# Designing a minibinder against Halanaerobium YlbF

YlbF from Halanaerobium belongs to the YheA/YmcA/DUF963 family, associated with the regulation of sporulation, competence and biofilm development. The site is a largely helical surface where nonpolar and aromatic side chains lie among amides and charged groups.

Target sequence: MATVMEYAEDLAEAIVDSQEFQDLREKEEKMVEDEDAKTMLDELNAKYQQAQMMQQNGQQMSDEQKQELQVMEQKMKQNDKIAEFYEAQNHFNQLMNSVNQVITQKLQGQEEDAE

Starting binder, 94 residues: SSFLIFFYNIRRVQRALRKSNSPEAKSLAFQIMQLLIQANATPDEKEKKKILQDAIKKLEKLEKIAKENPDLKTMVKVLKITLIQLMAIELYEN

In silico complex, binder last:
């Protein structure tokens, strides 16, 4: 009988080999290769980096700055490569949620049976 | 809502972890990353704040290690950006 860690290794290999993970990596690569998408990602991260530095100096983002970030994120959703990455990420998250749910339900079932 | 940049940044951290040779830094960064993913998936604001507070404490420890290791400074910067993004988005979703 395999150990818990041996099964965990097999599970990790299955996750890495999944269509969901393979698709996620492919879409991320295409997104960062797209010059327009990469520029939008870099600009938004620069804005968040600026906000982080302000907070370190005891300042908070204004409502206008928060609104600007939301507008930039909405514009990013309109880029096809970014939208495809987002969809692939959601599919992978659903896979991981399903895996976690199997484990959690088994553990919870053992506690309920003991009562 | 729209957390595209969050997931992009999480994958950047994952890649940086593969390149790091510091076991202590890898362990802390992994724990912070898992806490941020958990916070992103947590709808309850009181619980989310508790998770984020734990992530902040661990990030402070990682930052001390990073002062002596330039390879880690970029990873710490990305983690800080991801943290502030979660805090900012919280205000607009509630």
């Amino acid at each position: 009988m395999a150990t818990v860690m041996e099964y965990a290794e097999d599970l990790a290999e299955a996750i890495v080999d999944s269509q969901e993970f393979q698709d996620l990596r492919e879409k991320e690569e295409k997104m960062v290769e797209d010059e327009d998408a990469k520029t939008m990602l870099d600009e938004l991260n620069a804005k968040y980096q600026q906000a982080q530095m302000m907070q370190q100096n005891g300042q908070q983002m204004s409502d206008e700055q928060k609104q600007e970030l939301q507008v930039m994120e909405q514009k990013m959703k309109q880029n096809d490569k970014i939208a495809e990455f987002y969809e692939a990420q959601n599919h992978f998250n659903q896979l991981m949620n399903s895996v976690n749910q199997v484990i959690t339900q088994k553990l919870q079932g053992q506690e309920e049976d003991a009562e | 809502s729209s957390f595209l940049i969050f997931f992009y940044n999480i994958r950047r951290v994952q890649r940086a972890l593969r390149k790091s040779n510091s076991p202590e830094a890898k362990s802390l960064a992994f724990q912070i990353m898992q806490l941020l993913i958990q916070a992103n998936a947590t709808p309850d604001e009181k619980e989310k704040k508790k998770i984020l507070q734990d992530a902040i404490k661990k990030l402070e420890k990682l930052e001390k290690i990073a002062k002596e290791n330039p390879d880690l400074k970029t990873m710490v910067k990305v983690l800080k950006i991801t943290l502030i993004q979660l805090m900012a988005i919280e205000l607009y979703e509630n």

Every structure and binding outcome here comes from computation, and none is measured. Edits always refer to the binder, which initially meets the target through helices 1 and 4.

## Helices 1 and 4

Round 1 combines p.Leu4Ile, p.Phe7Leu, p.Lys77Glu and p.Gln85Glu. Leu4 rests against target Lys77, Ile82 and Tyr86, and Phe7 against target Gln89, while binder Lys77 and Gln85 meet target Gln49 and Tyr48, respectively. The predicted change in binding is a large decrease, so the starting design stays. No reliable pose emerges. Losing a ring and adding acids near an acid-rich target could both hurt.

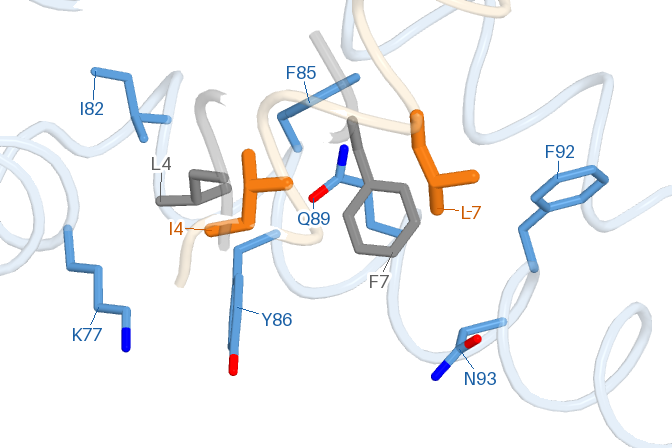
Edits p.Leu4Ile and p.Phe7Leu near target Ile82, Tyr86 and Gln89, with old side chains gray, new ones orange and target residues blue. Each close-up shows one of several predicted models, with close polar atoms joined by dashes; some don't hold up in repeat predictions, and the text doesn't count them.

Round 2 tries p.Leu4Phe, p.Lys80Pro, p.Ile81Val and p.Tyr92Phe on the starting design. Leu4 has the same partners, Lys80 touches target Gln52, Ile81 target Tyr48 and Gln49, and Tyr92 target Lys66. Here's the deal with this variant: it is predicted to bind far better, and all four edits carry forward.

The pose shifts. Phe4 adds target Met76, Val81 moves to target Asn45, and Pro80 has no lasting contact. Binder Phe92, without the hydroxyl, adds target Met61 and Leu69, and binder Tyr8 reaches target Phe85. Better nonpolar packing may explain the gain, though no single edit can claim it.

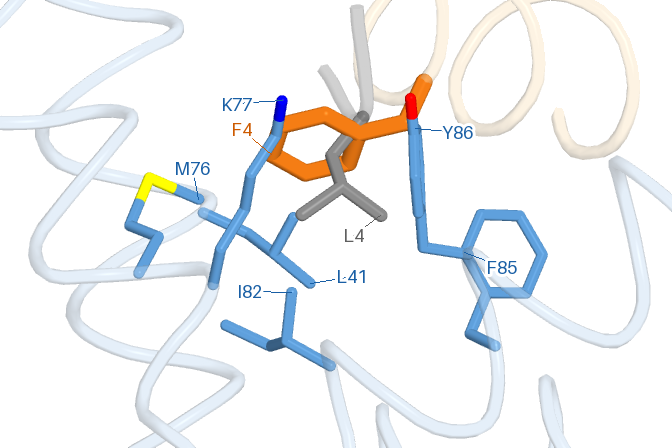
Edit p.Leu4Phe among target Leu41, Met76, Lys77, Ile82, Phe85 and Tyr86.

## Helix 2 and the periphery

Round 3 brings p.Ser2Val, p.Phe4Leu, p.Lys19Glu and p.Asn40Gln. Ser2 hydrogen-bonds to target Glu73, Phe4 sits against target Met76, Lys77, Ile82 and Tyr86, Lys19 has no regular partner, and Asn40 grazes target Asn93. After these edits, the binder is expected to gain affinity over the best design so far, and it takes that place.

Gln40 hydrogen-bonds to target Tyr86, Asn90 and Asn93, probably because its extra methylene brings the amide within reach. Leu4 keeps Phe4's partners except target Lys77, and binder Phe7 gains target Tyr86. Val2 gives up the hydrogen bond, and Glu19 stays clear of the target.

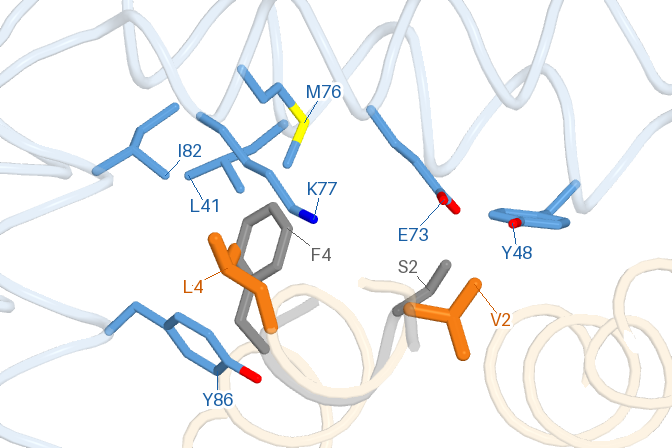
Edits p.Phe4Leu and p.Ser2Val near target Glu73, Met76, Ile82 and Tyr86.

Round 4 makes p.Ala16Leu, p.Pro23Lys, p.Glu60Lys and p.Leu72Ser, all at positions without steady target contact. Basically, they push predicted binding upward, and this becomes the best design so far. The new residues also stay off the target, while binder Ile84 trades target Tyr48 for Gln49 and binder Arg11 leaves target Phe85. The contacts don't explain the gain, which might come through the binder's fold or charge.

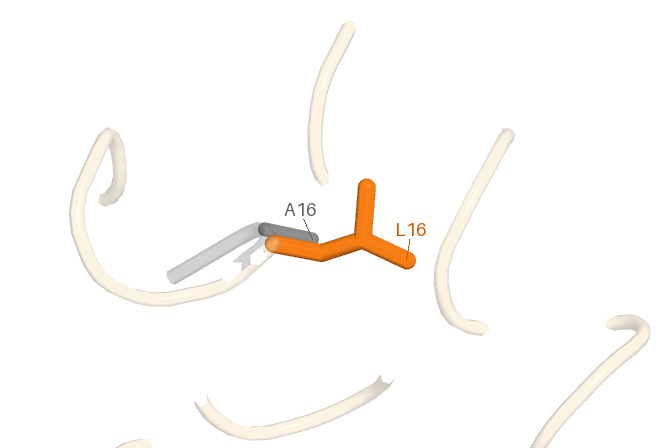
Edit p.Ala16Leu, with no target residue close enough to draw.

## Around the aromatic side chains

Round 5 introduces p.Phe3Tyr, p.Ile5Ala, p.Phe7Ser and p.Ile84Met. Phe3 skims target Tyr86, Ile5 lies on target Leu44, Asn45 and Tyr48, Phe7 spans target Tyr86, Gln89 and Asn93, and Ile84 meets target Asn45 and Gln49. Computed binding shows a large decrease, and the edits are dropped.

Ala5 loses target Asn45, Ser7 touches only target Phe85, and binder Gln40 loses its bonds to target Tyr86 and Asn90. Tyr3 makes a backbone hydrogen bond to target Glu73, and Met84 finds target Tyr48, Ala51 and Gln52. These additions apparently cannot offset shrinking the nonpolar side chains of helix 1.

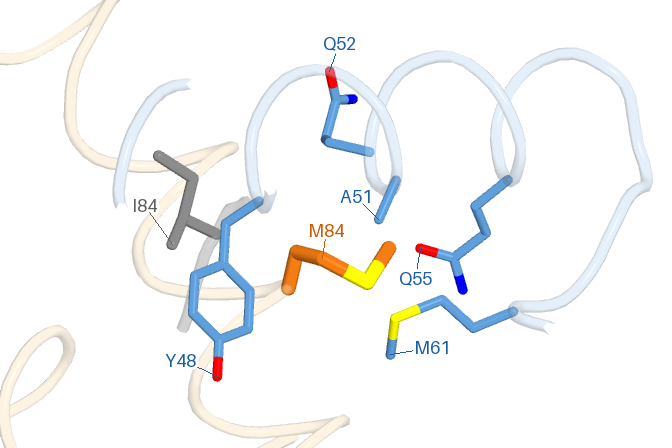
Edit p.Ile84Met near target Tyr48, Ala51 and Gln52, with the old binder overlaid on the new pose.

Round 6 tests p.Val2Ile, p.Tyr8Phe, p.Ile37Phe and p.Met87Ser. Val2 leans on target Glu73, Tyr8 on target Met31, Leu41 and Phe85, Ile37 on target Asn93, and Met87 on target Ala51, Gln52 and Gln55. The variant is predicted to bind much worse and is set aside.

It docks differently: Phe8 lands on target Phe21, Leu24 and Phe92, Ile2 and Phe37 lose contact, and Ser87 touches target Tyr48 and hydrogen-bonds to target Gln52. The tyrosine hydroxyl may help set the original orientation, but it isn't tested alone.

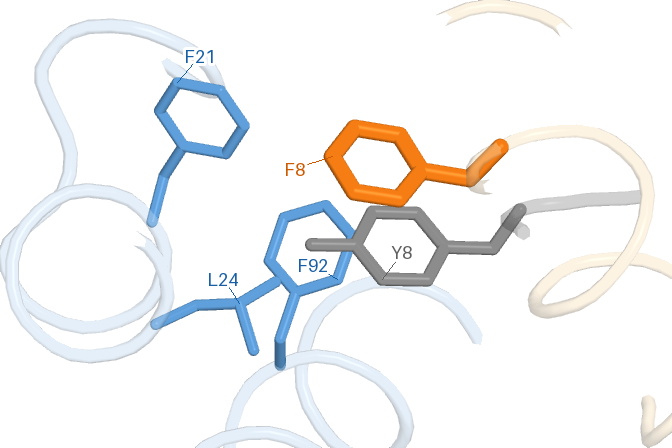
Edit p.Tyr8Phe beside target Phe21, Leu24 and Phe92, with the old binder overlaid on the new pose.

Round 7 groups p.Leu4Phe, p.Arg15Glu, p.Gln34His and p.Glu90Asp. Leu4 contacts target Ile82 and Tyr86, and Arg15 forms a salt bridge with target Glu28. Gln34 brushes target Met96 and Asn100, and Glu90 brushes target Gln55. Afterward, the binder shows a large modelled loss in affinity, so the best design so far stands.

Phe4 adds target Leu41, Met76 and Phe85, while His34 and Asp90 remain marginal. Glu15 loses the salt bridge and would tend to repel target Glu28. That reversal is a likelier culprit than Phe4, which accompanied the gain in round 2.

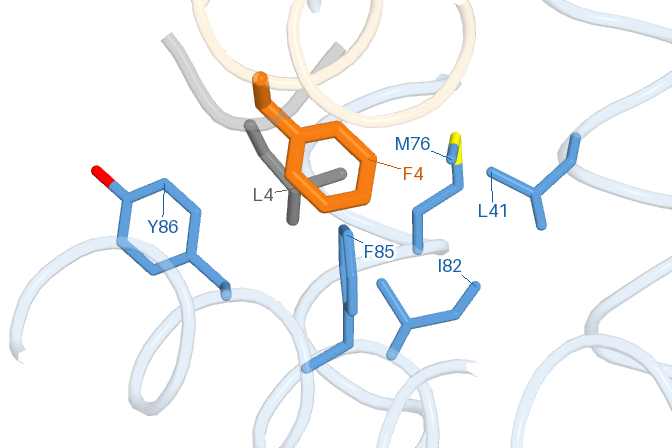
Edit p.Leu4Phe surrounded by target Leu41, Met76, Ile82, Phe85 and Tyr86.

Round 8 applies p.Val2Gly, p.Phe7Asn, p.Ser20Val and p.Met87Glu. Val2 touches target Glu73, Phe7 covers target Tyr86, Gln89 and Asn93, Ser20 has no steady partner, and Met87 lies along target Ala51, Gln52 and Gln55. Together, the edits push predicted binding sharply downward and are discarded.

Asn7 keeps only target Gln89, Gly2 and Glu87 scarcely reach the target, and Val20 stays away. The lost packing probably outweighs new hydrogen bonds from binder Gln34 and the Leu4 backbone. Even polar target side chains offer carbon surfaces for a ring or methionine to cover.

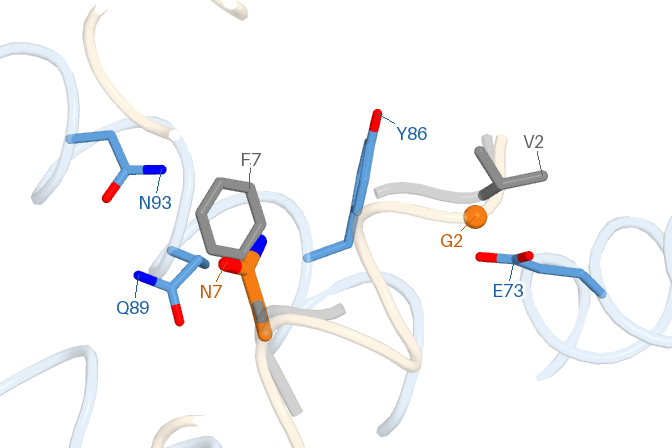
Edits p.Phe7Asn and p.Val2Gly near target Glu73, Tyr86, Gln89 and Asn93.

## The polar contacts and their neighbors

Round 9 consists of p.Val2Leu, p.Gln40Asn, p.Leu83Met and p.Glu90Arg. Val2 meets target Glu73, Gln40 hydrogen-bonds to target Tyr86, Asn90 and Asn93, Leu83 rests on target Gln52, and Glu90 grazes target Gln55. The predicted change in binding is a decrease, and nothing carries forward.

Leu2, Met83 and Arg90 keep their predecessors' partners, but Asn40 only brushes the residues that Gln40 bonded, and binder Arg11 leaves target Leu24. As round 3 suggested, asparagine seems too short here.

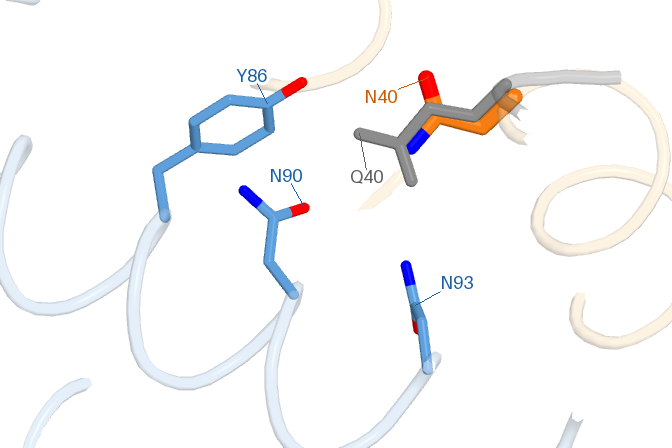
Edit p.Gln40Asn opposite target Tyr86, Asn90 and Asn93.

Round 10 makes p.Ser1Ala, p.Ile5Leu, p.Tyr8Leu and p.Arg11Tyr. Ser1 skims target Lys77 and Tyr86, Ile5 sits on target Leu44, Asn45 and Tyr48, and Tyr8 on target Met31, Leu41 and Phe85. Arg11 touches target Leu24 and pairs with target Glu28. This variant is expected to bind far worse and isn't kept. No dependable pose forms, plausibly because one helix face loses a ring and a salt bridge together.

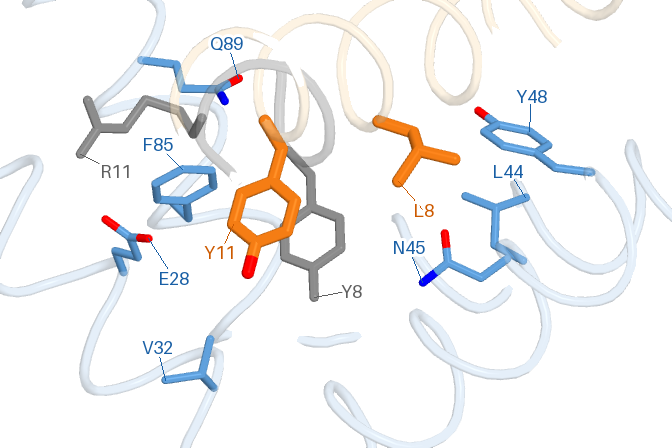
Edits p.Arg11Tyr and p.Tyr8Leu near target Glu28, Val32, Leu44 and Phe85.

Round 11 combines p.Leu4Phe, p.Gln34Tyr, p.Gln40Asn and p.Ala88Phe. Leu4 contacts target Ile82 and Tyr86, Gln34 grazes target Met96 and Asn100, Gln40 bonds to target Tyr86, Asn90 and Asn93, and Ala88 sits against target Tyr48. With these edits, the binder loses a great deal of predicted affinity, leaving the best design so far unchanged.

Phe4 adds target Leu41 and Phe85, Tyr34 packs against target Met96 and hydrogen-bonds to target Asn100, and Phe88 keeps target Tyr48. However, Asn40 loses the hydrogen bonds, and binder Val2, Phe7 and Tyr8 lose target Glu73, Tyr86 and Phe85, respectively. The added bulk may displace existing contacts.

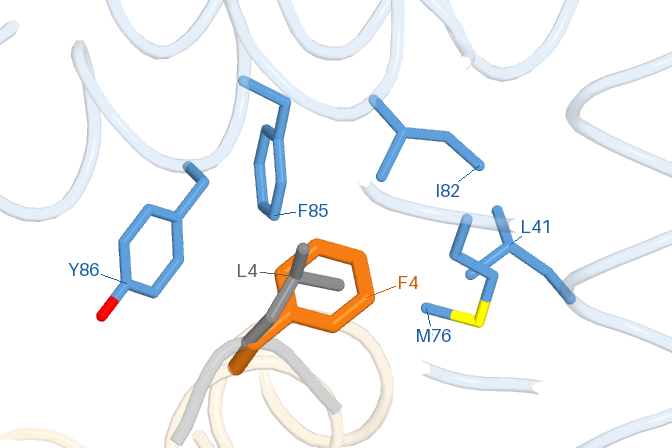
Edit p.Leu4Phe near target Leu41, Ile82, Phe85 and Tyr86.

Round 12 tries p.Leu4Met, p.Arg12Ile, p.Glu90Ser and p.Leu91Phe. Leu4 lies on target Ile82 and Tyr86, and Leu91 on target Tyr48 and Met61, while Arg12 and Glu90 just brush target Asn45 and Gln55, respectively. The edits drive computed binding far downward and are dropped. Both packing positions stay nonpolar, and without a trustworthy pose the cause remains unclear.

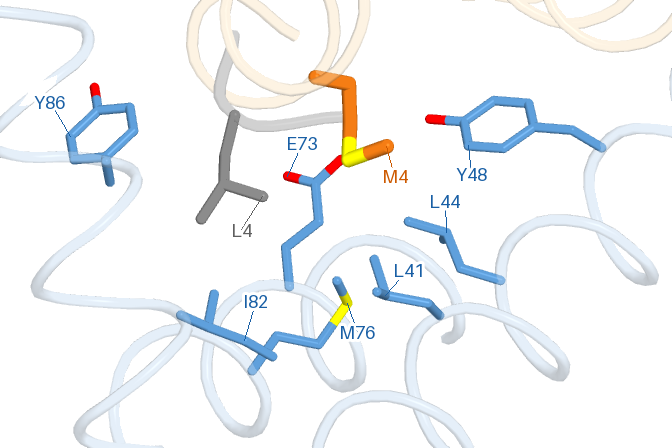
Edit p.Leu4Met near target Met76, Ile82 and Tyr86.

Round 13 brings p.Leu4Lys, p.Arg11Lys, p.Ile37Lys and p.Gln40Asn. Leu4 meets target Ile82 and Tyr86, Arg11 target Leu24 and Glu28, Ile37 target Asn93, and Gln40 target Tyr86, Asn90 and Asn93. Predicted binding decreases steeply, and the variant is set aside with no reliable pose. Burying a charge at position 4 is probably costly, and the shorter amide at 40 may compound it.

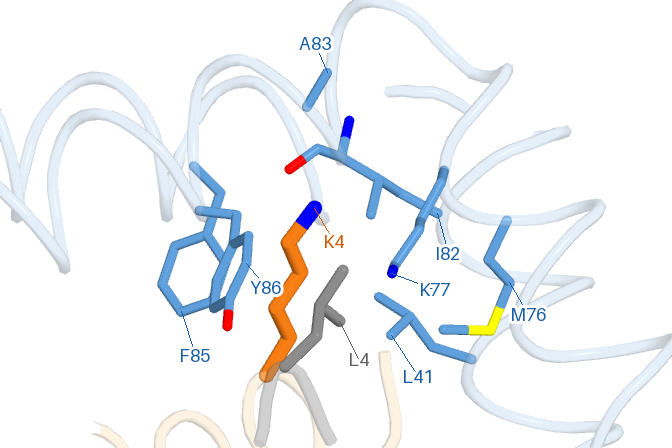
Edit p.Leu4Lys near target Met76, Ile82 and Tyr86, with the variant overlaid on the earlier design's pose.

Round 14 introduces p.Ile5Leu, p.Tyr8Met, p.Arg11Lys and p.Arg15Ala. Ile5 touches target Leu44, Asn45 and Tyr48, Tyr8 touches target Met31, Leu41 and Phe85, and both arginines form salt bridges with target Glu28. Here's how it goes: the variant is modelled to bind much worse, and it isn't adopted. Its placement is uncertain. Alanine cannot form a salt bridge, and lysine lacks arginine's broad guanidinium group, so the hold on target Glu28 may weaken just as the ring disappears.

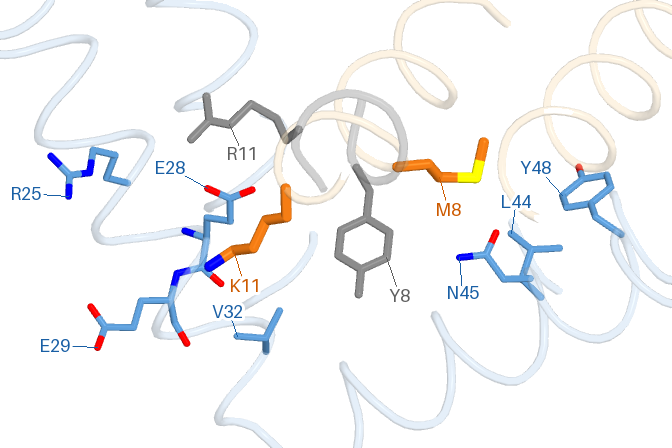
Edits p.Tyr8Met and p.Arg11Lys near target Arg25, Glu28 and Val32, with the variant overlaid on the earlier design's pose.

## The packing face of helix 1

Round 15 tests p.Val2Ile, p.Phe7Val, p.Tyr8Trp and p.Glu90Asn. Val2 leans on target Glu73, Phe7 on target Tyr86, Gln89 and Asn93, and Tyr8 on target Met31, Leu41 and Phe85, while Glu90 skims target Gln55. The result is a large expected loss in affinity relative to the best design so far, which stays. No convincing pose appears. Valine may cover too little, and tryptophan may need too much room.

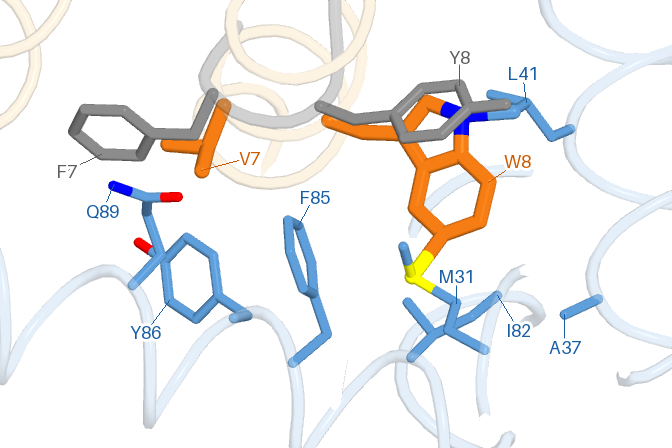
Edits p.Tyr8Trp and p.Phe7Val near target Met31, Leu41, Phe85 and Tyr86.

Round 16 applies p.Ile5Val, p.Gln34Val, p.Ile37Gln and p.Ala88Val. Ile5 rests on target Leu44, Asn45 and Tyr48, Gln34 brushes target Met96 and Asn100, Ile37 meets target Asn93, and Ala88 meets target Tyr48. Basically, predicted binding falls a long way, and the edits are discarded. With no dependable pose, one can only suspect thinner packing at 5 and 37, or valine's poorer fit in helices.

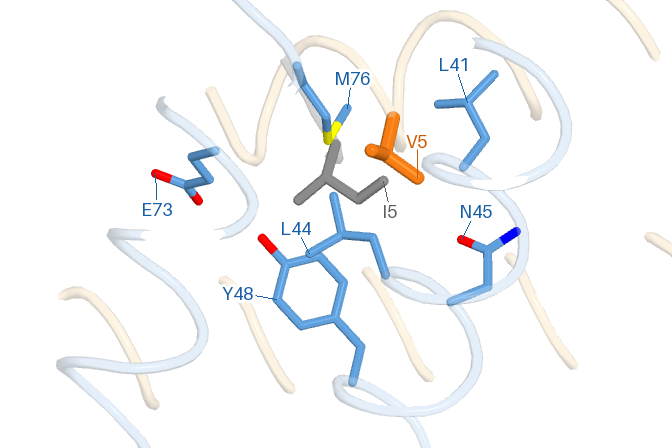
Edit p.Ile5Val near target Leu44, Asn45 and Tyr48.

## What this target wants

The overall best is the round 4 design, with a confidently modelled interface and far better predicted binding than the start. It carries p.Ser2Val, p.Ala16Leu, p.Lys19Glu, p.Pro23Lys, p.Asn40Gln, p.Glu60Lys, p.Leu72Ser, p.Lys80Pro, p.Ile81Val and p.Tyr92Phe.

Final binder: SVFLIFFYNIRRVQRLLRESNSKEAKSLAFQIMQLLIQAQATPDEKEKKKILQDAIKKLKKLEKIAKENPDSKTMVKVLPVTLIQLMAIELFEN

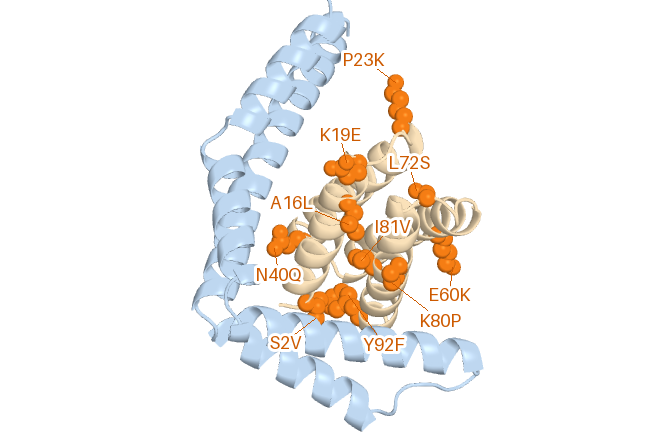
The final complex, with the target pale blue, the binder pale orange and side chains that differ from the start as orange spheres.

Because edits always come in groups, each preference is an inference. On binder helix 1, the predictions favor a nonpolar residue at 4 against target Ile82 and Tyr86, with leucine in the best design and mixed results for phenylalanine. They favor Ile5 on target Leu44 and Tyr48, Phe7 across target Tyr86, Gln89 and Asn93, and Tyr8 against target Met31, Leu41 and Phe85. Arg11 and Arg15 supply positive charge for target Glu28, and Asn9 hydrogen-bonds to target Asn45.

On helix 2, they favor Gln40, whose amide reaches target Tyr86, Asn90 and Asn93, supported by nonpolar Phe30 and Ile37. On helix 4, the favored design lays Leu83, Ile84, Met87, a small Ala88 and Leu91 along the target's surface around Tyr48 and Gln52.

The predictions argue against replacing the binder's rings at 7 and 8 or its arginines at 11 and 15, reshaping Ile5, shortening Gln40, and putting charged or small polar side chains at 4 or 87.